Scientist: How can a nanobody grip a surface where oily side chains lie among acidic ones? The target is an I78 family peptidase inhibitor from Pseudomonas, possibly one domain of it.

The target sequence is MTITIQPHYTDNEIVEMISDVIGLPYTDALREDVEARTLRIVRPDGPGHITTKDLRPERINLIVDDLQVIVDIKFY

The starting nanobody is QVQLVESGGGLVQPGGSLRLSCAASGITISNQILGWYRQAPGKQRELVARSLKDGSTIYADSVKGRFTISRDNDKSTVYLQMNSLKPEDTAVYYCNIITIDGETYRVRHSWGQGTQVTVSS

Predicted complex (target, then binder):
Amino acid sequence: MTITIQPHYTDNEIVEMISDVIGLPYTDALREDVEARTLRIVRPDGPGHITTKDLRPERINLIVDDLQVIVDIKFY
Amino acid sequence: QVQLVESGGGLVQPGGSLRLSCAASGITISNQILGWYRQAPGKQRELVARSLKDGSTIYADSVKGRFTISRDNDKSTVYLQMNSLKPEDTAVYYCNIITIDGETYRVRHSWGQGTQVTVSS
């Protein structure tokens, strides 16, 4: 059994906390850093990344372009 | 309102060079994420180059070593230097600027209307 304790942050507060990642190349190390800073599940989404279609409103998606640069942050 | 206008396209022989310009108005480009895309007839638009906030650059494999993205912040202008041009580089080229609203943190993509590059075989 895994117990996850998440701080109560709104989506806008999360984007404010991690907006500095927009414009950076995606790496797994960056994903882990965002997970540590937000205490949320984080994944990349975009070209070269296979993702599930389930909806999780607290999951952070780091949207990447074809060159793996993070260009948006979405929650799904 | 942000406006982007590309120029510098034209007809060029294989092996030739062109320099594309993208004049940006309504925005300071110094801290923005810049890019060039291209779209050939019948194909999807593809990302060619990015210039990141820290000044580093990233290129699609198809253009590495031949194309160079740069910026002149004082002129609010983004450039794409294209060397060793090939017929496969024939496309409409679009510049792209990504901005983040400092109050709402919304991400916006701004696009120009494009400039035609034709590399005759």
């Amino acid at each position: 059994m895994t117990i996850t304790i998440q701080p109560h942050y709104t989506d806008n507060e999360i984007v404010e906390m991690i907006s500095d990642v927009i414009g950076l190349p995606y790496t797994d190390a960056l994903r882990e850093d965002v997970e540590a800073r937000t205490l949320r599940i984080v994944r990349p989404d975009g070209p070269g990344h296979i993702t599930t279609k389930d909806l999780r409103p607290e999951r952070i998606n780091l949207i990447v372009d074809d060159l793996q640069v993070i260009v948006d942050i979405k929650f799904y | 309102q942000v406006q982007l206008v590309e120029s510098g396209g034209g007809l060029v022989q294989p092996g030739g060079s062109l320099r594309l310009s993208c004049a940006a108005s309504g925005i300071t480009i110094s801290n923005q994420i810049l890019g060039w895309y291209r779209q050939a007839p019948g194909k999807q638009r593809e990302l060619v180059a990015r210039s990141l906030k820290d000044g580093s650059t990233i290129y699609a494999d198809s253009v590495k070593g031949r194309f160079t993205i740069s910026r002149d912040n004082d002129k609010s202008t983004v450039y794409l230097q294209m060397n060793s041009l090939k017929p496969e580089d024939t496309a409409v080229y679009y510049c792209n600027i990504i901005t983040i609203d400092g109050e709402t943190y919304r991400v916006r993509h701004s696009w120009g209307q494009g400039t035609q590059v034709t590399v005759s075989s």

Colleague: It has to cover the oily parts without burying unpaired charges, and the starting design has no reliable pose. All structures and outcomes here are computed, not measured. Numbering is sequential along each chain, with no antibody scheme.

Scientist: The first round pairs L52D in CDR2 with I98M in CDR3. Do they improve affinity over the baseline, our best design so far?

Colleague: No, predicted affinity is poorer. Neither design docks convincingly, so contacts cannot explain why.

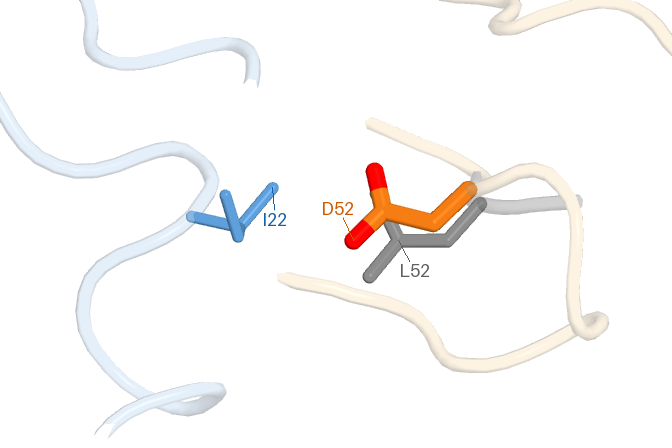
L52D near target Ile22, with the old binder overlaid on the new pose; close-ups show old side chains gray, new ones orange and target residues blue. Here and below, any dashes link polar atoms that lie close in one sampled model; the text counts only contacts that most of the models share.

Scientist: Do I33L in CDR1 and I58A in CDR2 strengthen or weaken the complex?

Colleague: They strengthen it in the model, and both enter the baseline. A credible pose appears, with binder Leu33 against target Gly23 and Val69, and binder Ala58 against target Leu67. These nonpolar pairings suit the patch, though neither edit can take sole credit.

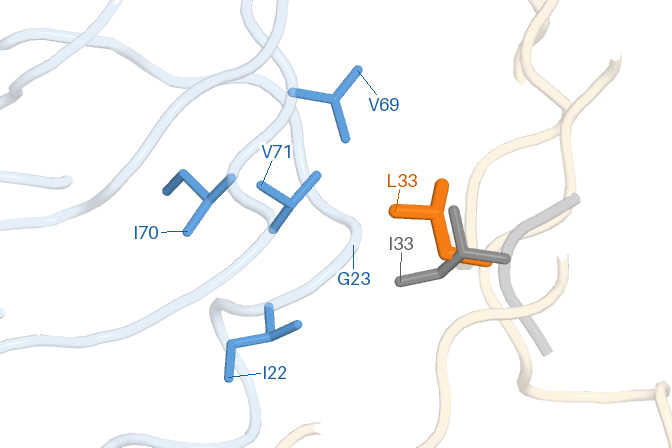
I33L with target Ile22, Gly23, Val69, Ile70 and Val71.

Scientist: Is D54I in CDR2 better, worse or a tie?

Colleague: Far worse, by prediction. Binder Asp54 only grazes target Leu24 and Pro25, yet isoleucine leaves no reliable pose. Perhaps aspartate supports the CDR2 turn.

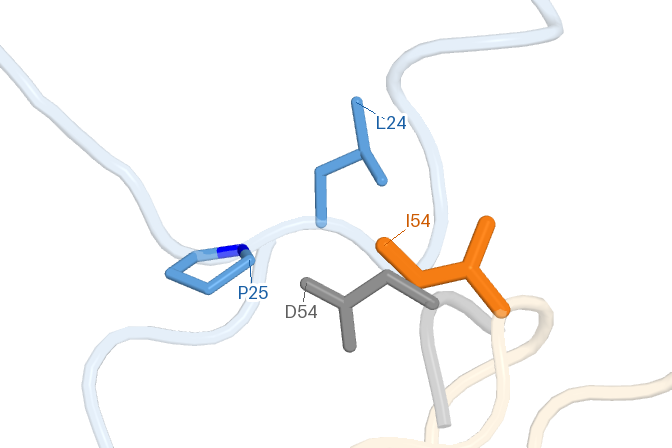
D54I with target Leu24 and Pro25.

Scientist: Does V107P in CDR3 improve affinity?

Colleague: Yes, predicted affinity rises, and the edit stays. Valine touches target Asp72, while proline also reaches Ile22. Binder Tyr105 gains a hydrogen bond to target Glu16, and binder Arg106 bonds to Asn12 and rests on Val15. Proline's ring may hold CDR3 in a shape that meets the target's helix.

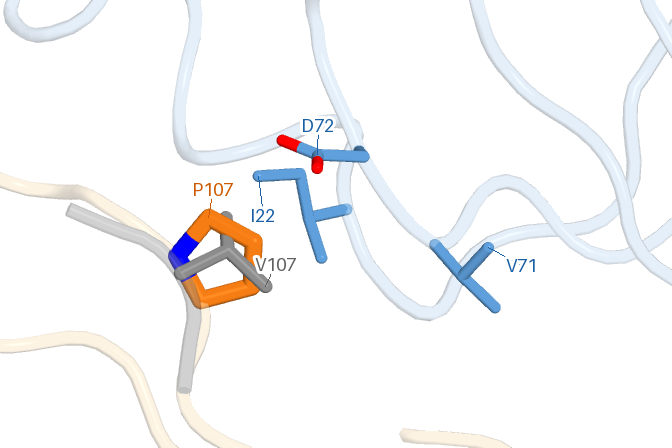
V107P with target Ile22, Val71 and Asp72.

Scientist: What do Y105F and P107L, both in CDR3, do to the complex?

Colleague: They sharply weaken the modelled complex. Binder Tyr105's contacts with the helix and Pro107's with target Ile22 and Asp72 give way to an uncertain pose. Losing proline's rigidity is a plausible cause, but this round cannot separate the edits.

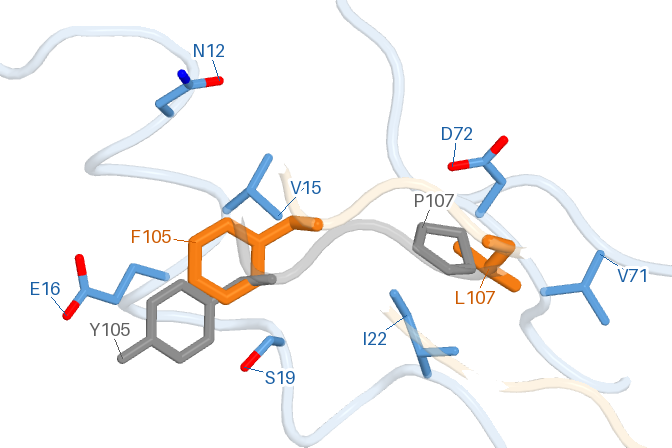
Y105F and P107L with target Val15, Glu16, Ser19, Ile22 and Asp72.

Scientist: How would you tag T99A with I100V, also in CDR3?

Colleague: Better in the prediction, so both carry forward. Binder position 99 has no lasting contact either way, and Val100 meets target Ile22 as isoleucine does. The contacts leave the gain unexplained.

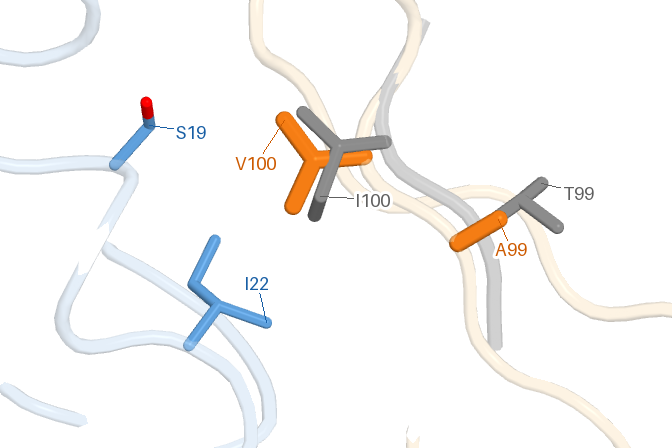
I100V and T99A with target Ser19 and Ile22.

Scientist: Do L52E in CDR2 and R106T in CDR3 give better affinity?

Colleague: No, predicted affinity is much poorer, and the pose becomes unreliable. Binder Leu52 lies against target Leu24, Pro25 and Val69, probably a poor home for a carboxylate. Threonine may also be too short to replace Arg106 at target Asn12 and Val15.

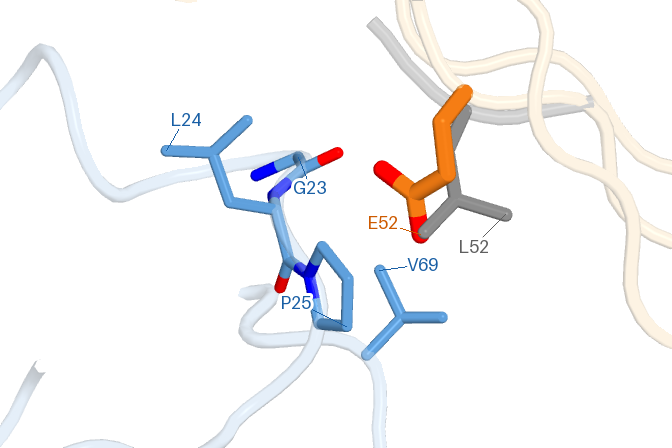
L52E, overlaid on the earlier pose, with target Gly23, Leu24, Pro25 and Val69.

Scientist: Does L33M in CDR1 strengthen or weaken the complex?

Colleague: It weakens it greatly in the model. Methionine keeps leucine's contacts with target Gly23 and Val69 and adds Val71, but binder Leu52 loses target Leu24. The longer chain may shift the neighbouring packing, so an extra contact need not help.

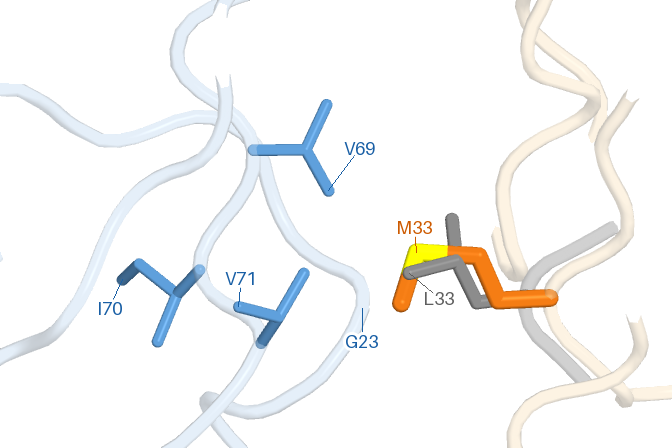
L33M with target Gly23, Val69, Ile70 and Val71.

Scientist: Better, worse or tied for Y59S in CDR2 with V100G in CDR3?

Colleague: The prediction is far worse. Binder position 59 just brushes target Leu67 in both designs. Glycine gives up Val100's contact with target Ile22, and binder Tyr105 loses Val15 and its bond to Glu16. A loosened CDR3 is plausible, though serine may contribute.

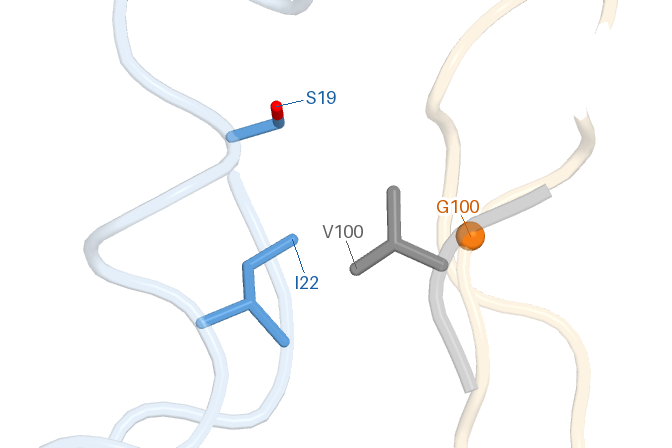
V100G with target Ser19 and Ile22.

Scientist: Does R50I in CDR2 raise affinity?

Colleague: No, computed affinity falls steeply. Binder Arg50 forms a salt bridge with target Asp65 and lies against Leu67. Isoleucine leaves no dependable pose, suggesting that this spot needs arginine's charge, its reach or both.

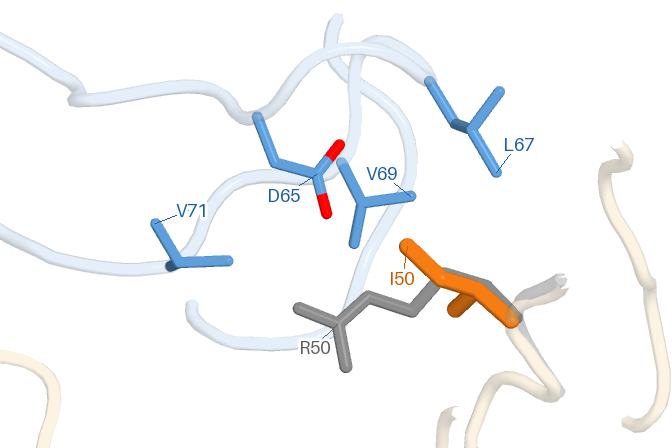
R50I, overlaid on the earlier pose, with target Asp65, Leu67, Val69 and Val71.

Scientist: Is the complex stronger or weaker with Y105T and R106T in CDR3?

Colleague: Much weaker, as modelled. Binder Tyr105 covers target Val15, Glu16 and Ser19, whereas threonine touches only Val15. Binder Thr106 keeps neither of arginine's contacts, with target Asn12 and Val15. Two short side chains apparently cannot span this helix face.

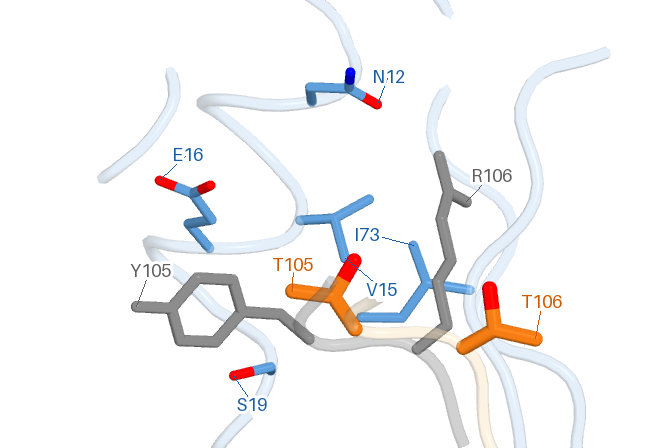
Y105T and R106T with target Asn12, Val15, Glu16 and Ser19.

Scientist: Which tag does R108E in CDR3 get?

Colleague: Far worse is the prediction. Binder Arg108 has no persistent target contact, yet glutamate leaves the pose uncertain. The acidic target may repel the added negative charge, but contacts do not establish that.

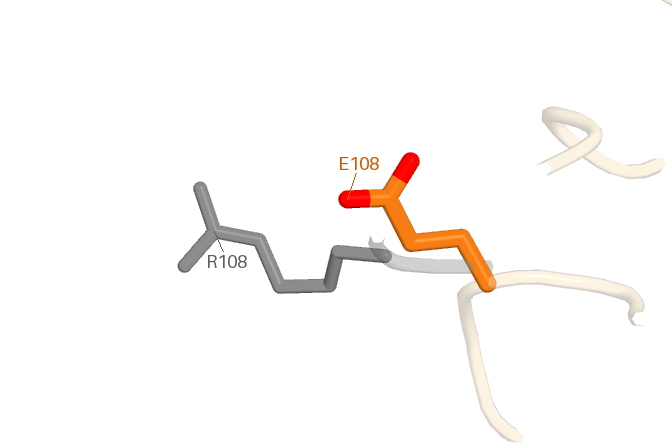
R108E, overlaid on the earlier pose, with no target residue close enough to draw.

Scientist: Do Y59W in CDR2 and Y105F in CDR3 improve affinity?

Colleague: No, expected affinity drops. Tryptophan, like tyrosine, merely skims target Leu67. Phenylalanine keeps target Val15 and Glu16 but loses Ser19 and the hydrogen bond. Binder Leu47 and His109 gain target Asp66 and Val71, while binder Leu33, Arg50 and Leu52 lose Val69, Leu67 and Leu24, respectively. The binder seems to shift, and either edit could be responsible.

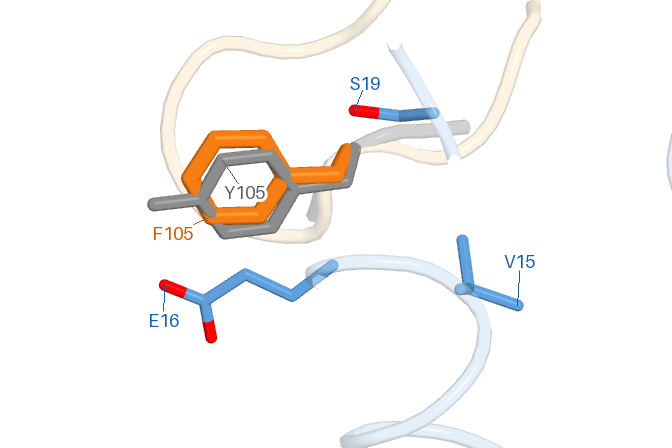
Y105F with target Val15, Glu16 and Ser19.

Scientist: Do D54R and Y59F, both in CDR2, strengthen or weaken the complex?

Colleague: They weaken the predicted complex considerably. Binder position 54 still touches target Leu24, and position 59 still grazes Leu67, so contacts offer no explanation. Added positive charge is evidently no guarantee against an acidic target.

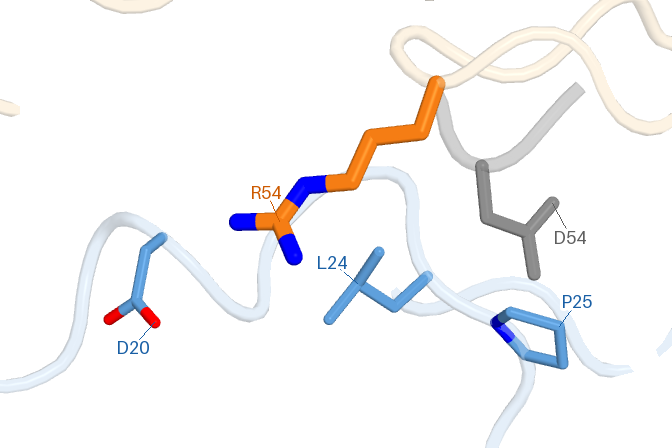
D54R with target Asp20, Leu24 and Pro25.

Scientist: How do you tag K53P in CDR2 with Y105L in CDR3?

Colleague: Predicted far worse, with no trustworthy pose. Binder Lys53 hydrogen-bonds to the backbone of target Asp20 and Ile22, and pairs backbone to backbone with Gly23. Proline has neither lysine's amino group nor a backbone NH to donate. Leucine also removes the ring facing the helix, so both edits may cost something.

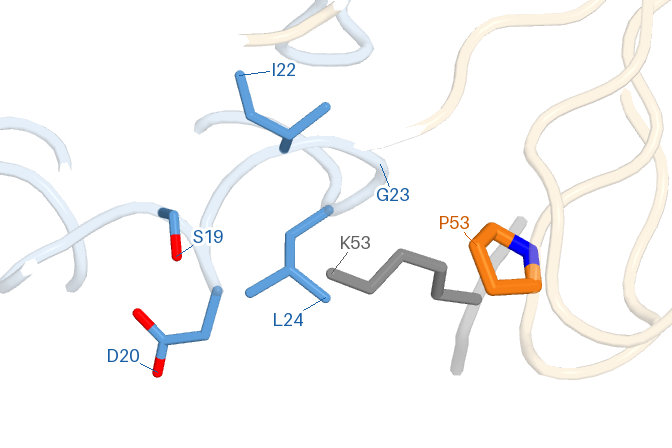
K53P with target Ser19, Asp20, Ile22, Gly23 and Leu24.

Scientist: Do Q32K in CDR1 and Y105F in CDR3 give better affinity?

Colleague: Yes, predicted affinity improves, and both join the baseline. Binder position 32 makes no steady contact before or after. Phenylalanine stays on target Val15 and Glu16, without tyrosine's hydrogen bond or Ser19 contact. The hydroxyl is therefore dispensable here, which points toward the partner edits in the earlier Y105F losses. Lysine may attract the target from a distance, but its effect is not isolated.

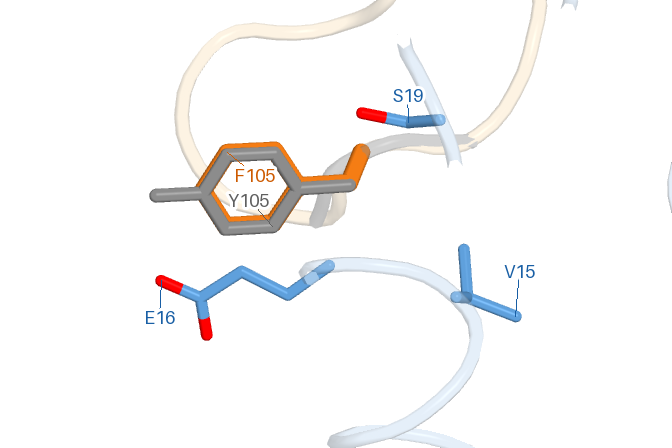
Y105F with target Val15, Glu16 and Ser19.

Scientist: Does R108K in CDR3 strengthen or weaken the complex?

Colleague: Neither, as it is predicted about equal, so the baseline keeps arginine. Neither side chain holds a target contact. Alongside R108E, this suggests that charge matters more than shape here.

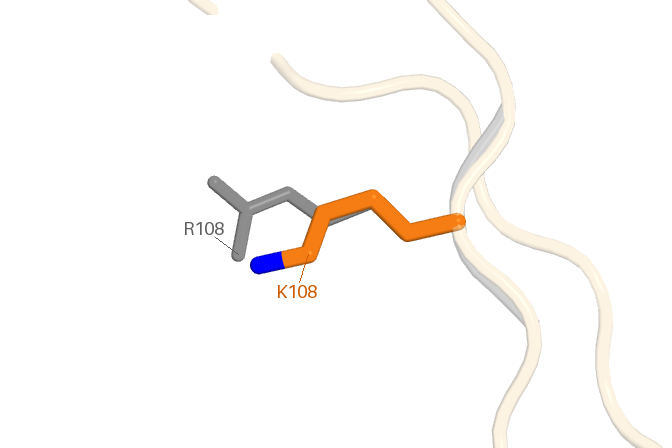
R108K, with no target residue close enough to draw.

Scientist: Better, worse or a tie for L52I with K53P in CDR2?

Colleague: Far worse in the model, with no settled pose. Isoleucine branches nearer the backbone and may fit target Leu24, Pro25 and Val69 less well than leucine. Proline again removes binder Lys53's hydrogen-bond donors, making it a suspect, though it never appears alone.

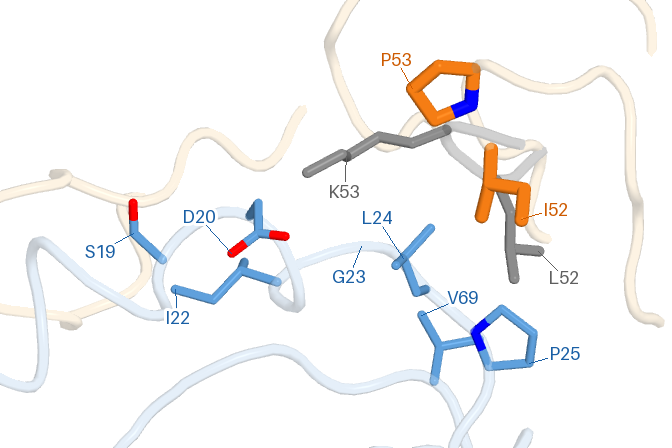
L52I and K53P, overlaid on the earlier pose, with target Asp20, Ile22, Gly23, Leu24, Pro25 and Val69.

Scientist: Does L33A in CDR1 improve affinity?

Colleague: No, computed affinity is poorer. Alanine keeps target Gly23 but misses Val69, and binder Leu52 loses target Leu24. Since methionine also does worse, leucine's size and shape seem to fit this spot.

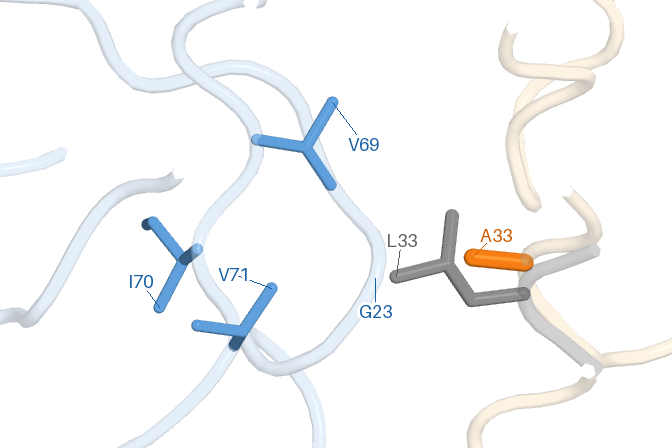
L33A with target Gly23, Val69, Ile70 and Val71.

Scientist: Which design comes out best overall?

Colleague: The one carrying Q32K, I33L, I58A, T99A, I100V, Y105F and V107P. It is predicted to bind far better than the start, with a confidently modelled interface.

Its sequence is QVQLVESGGGLVQPGGSLRLSCAASGITISNKLLGWYRQAPGKQRELVARSLKDGSTAYADSVKGRFTISRDNDKSTVYLQMNSLKPEDTAVYYCNIIAVDGETFRPRHSWGQGTQVTVSS

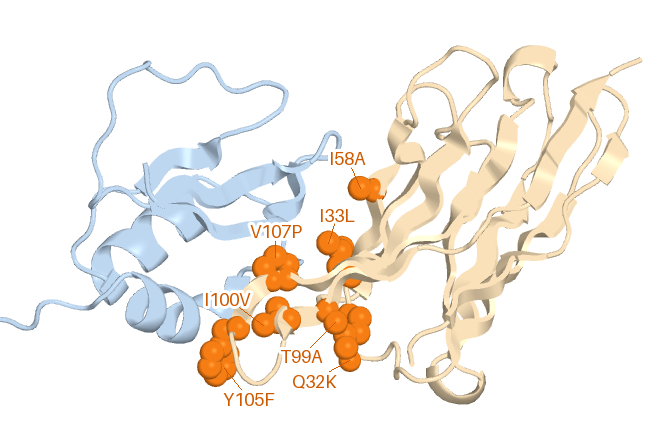
The final complex, with the target pale blue, the binder pale orange and side chains that differ from the start as orange spheres.

Scientist: So what does this target want from a binder?

Colleague: The predictions favor closely fitted nonpolar packing. Binder Leu33 and Leu52 together cover target Gly23, Leu24, Pro25 and Val69. Framework Leu47 and small Ala58 meet target Leu67, and binder Ile98 meets Val71. In CDR3, Val100 and rigid Pro107 touch target Ile22, while an aromatic ring at 105 and a long Arg106 lie on the helix at Val15.

They also favor two polar anchors: binder Arg50 for target Asp65, and binder Lys53 for the backbone at target Asp20, Ile22 and Gly23. Binder Asp54 and a positive residue at 108 are worth keeping despite little direct contact.

The predictions argue against resizing binder Leu33, making Arg50 or Asp54 oily, and putting an acid at 108. Less certainly, because those edits come in pairs, they disfavor acids at binder position 52, proline at 53, glycine at 100 and short side chains at 105 and 106.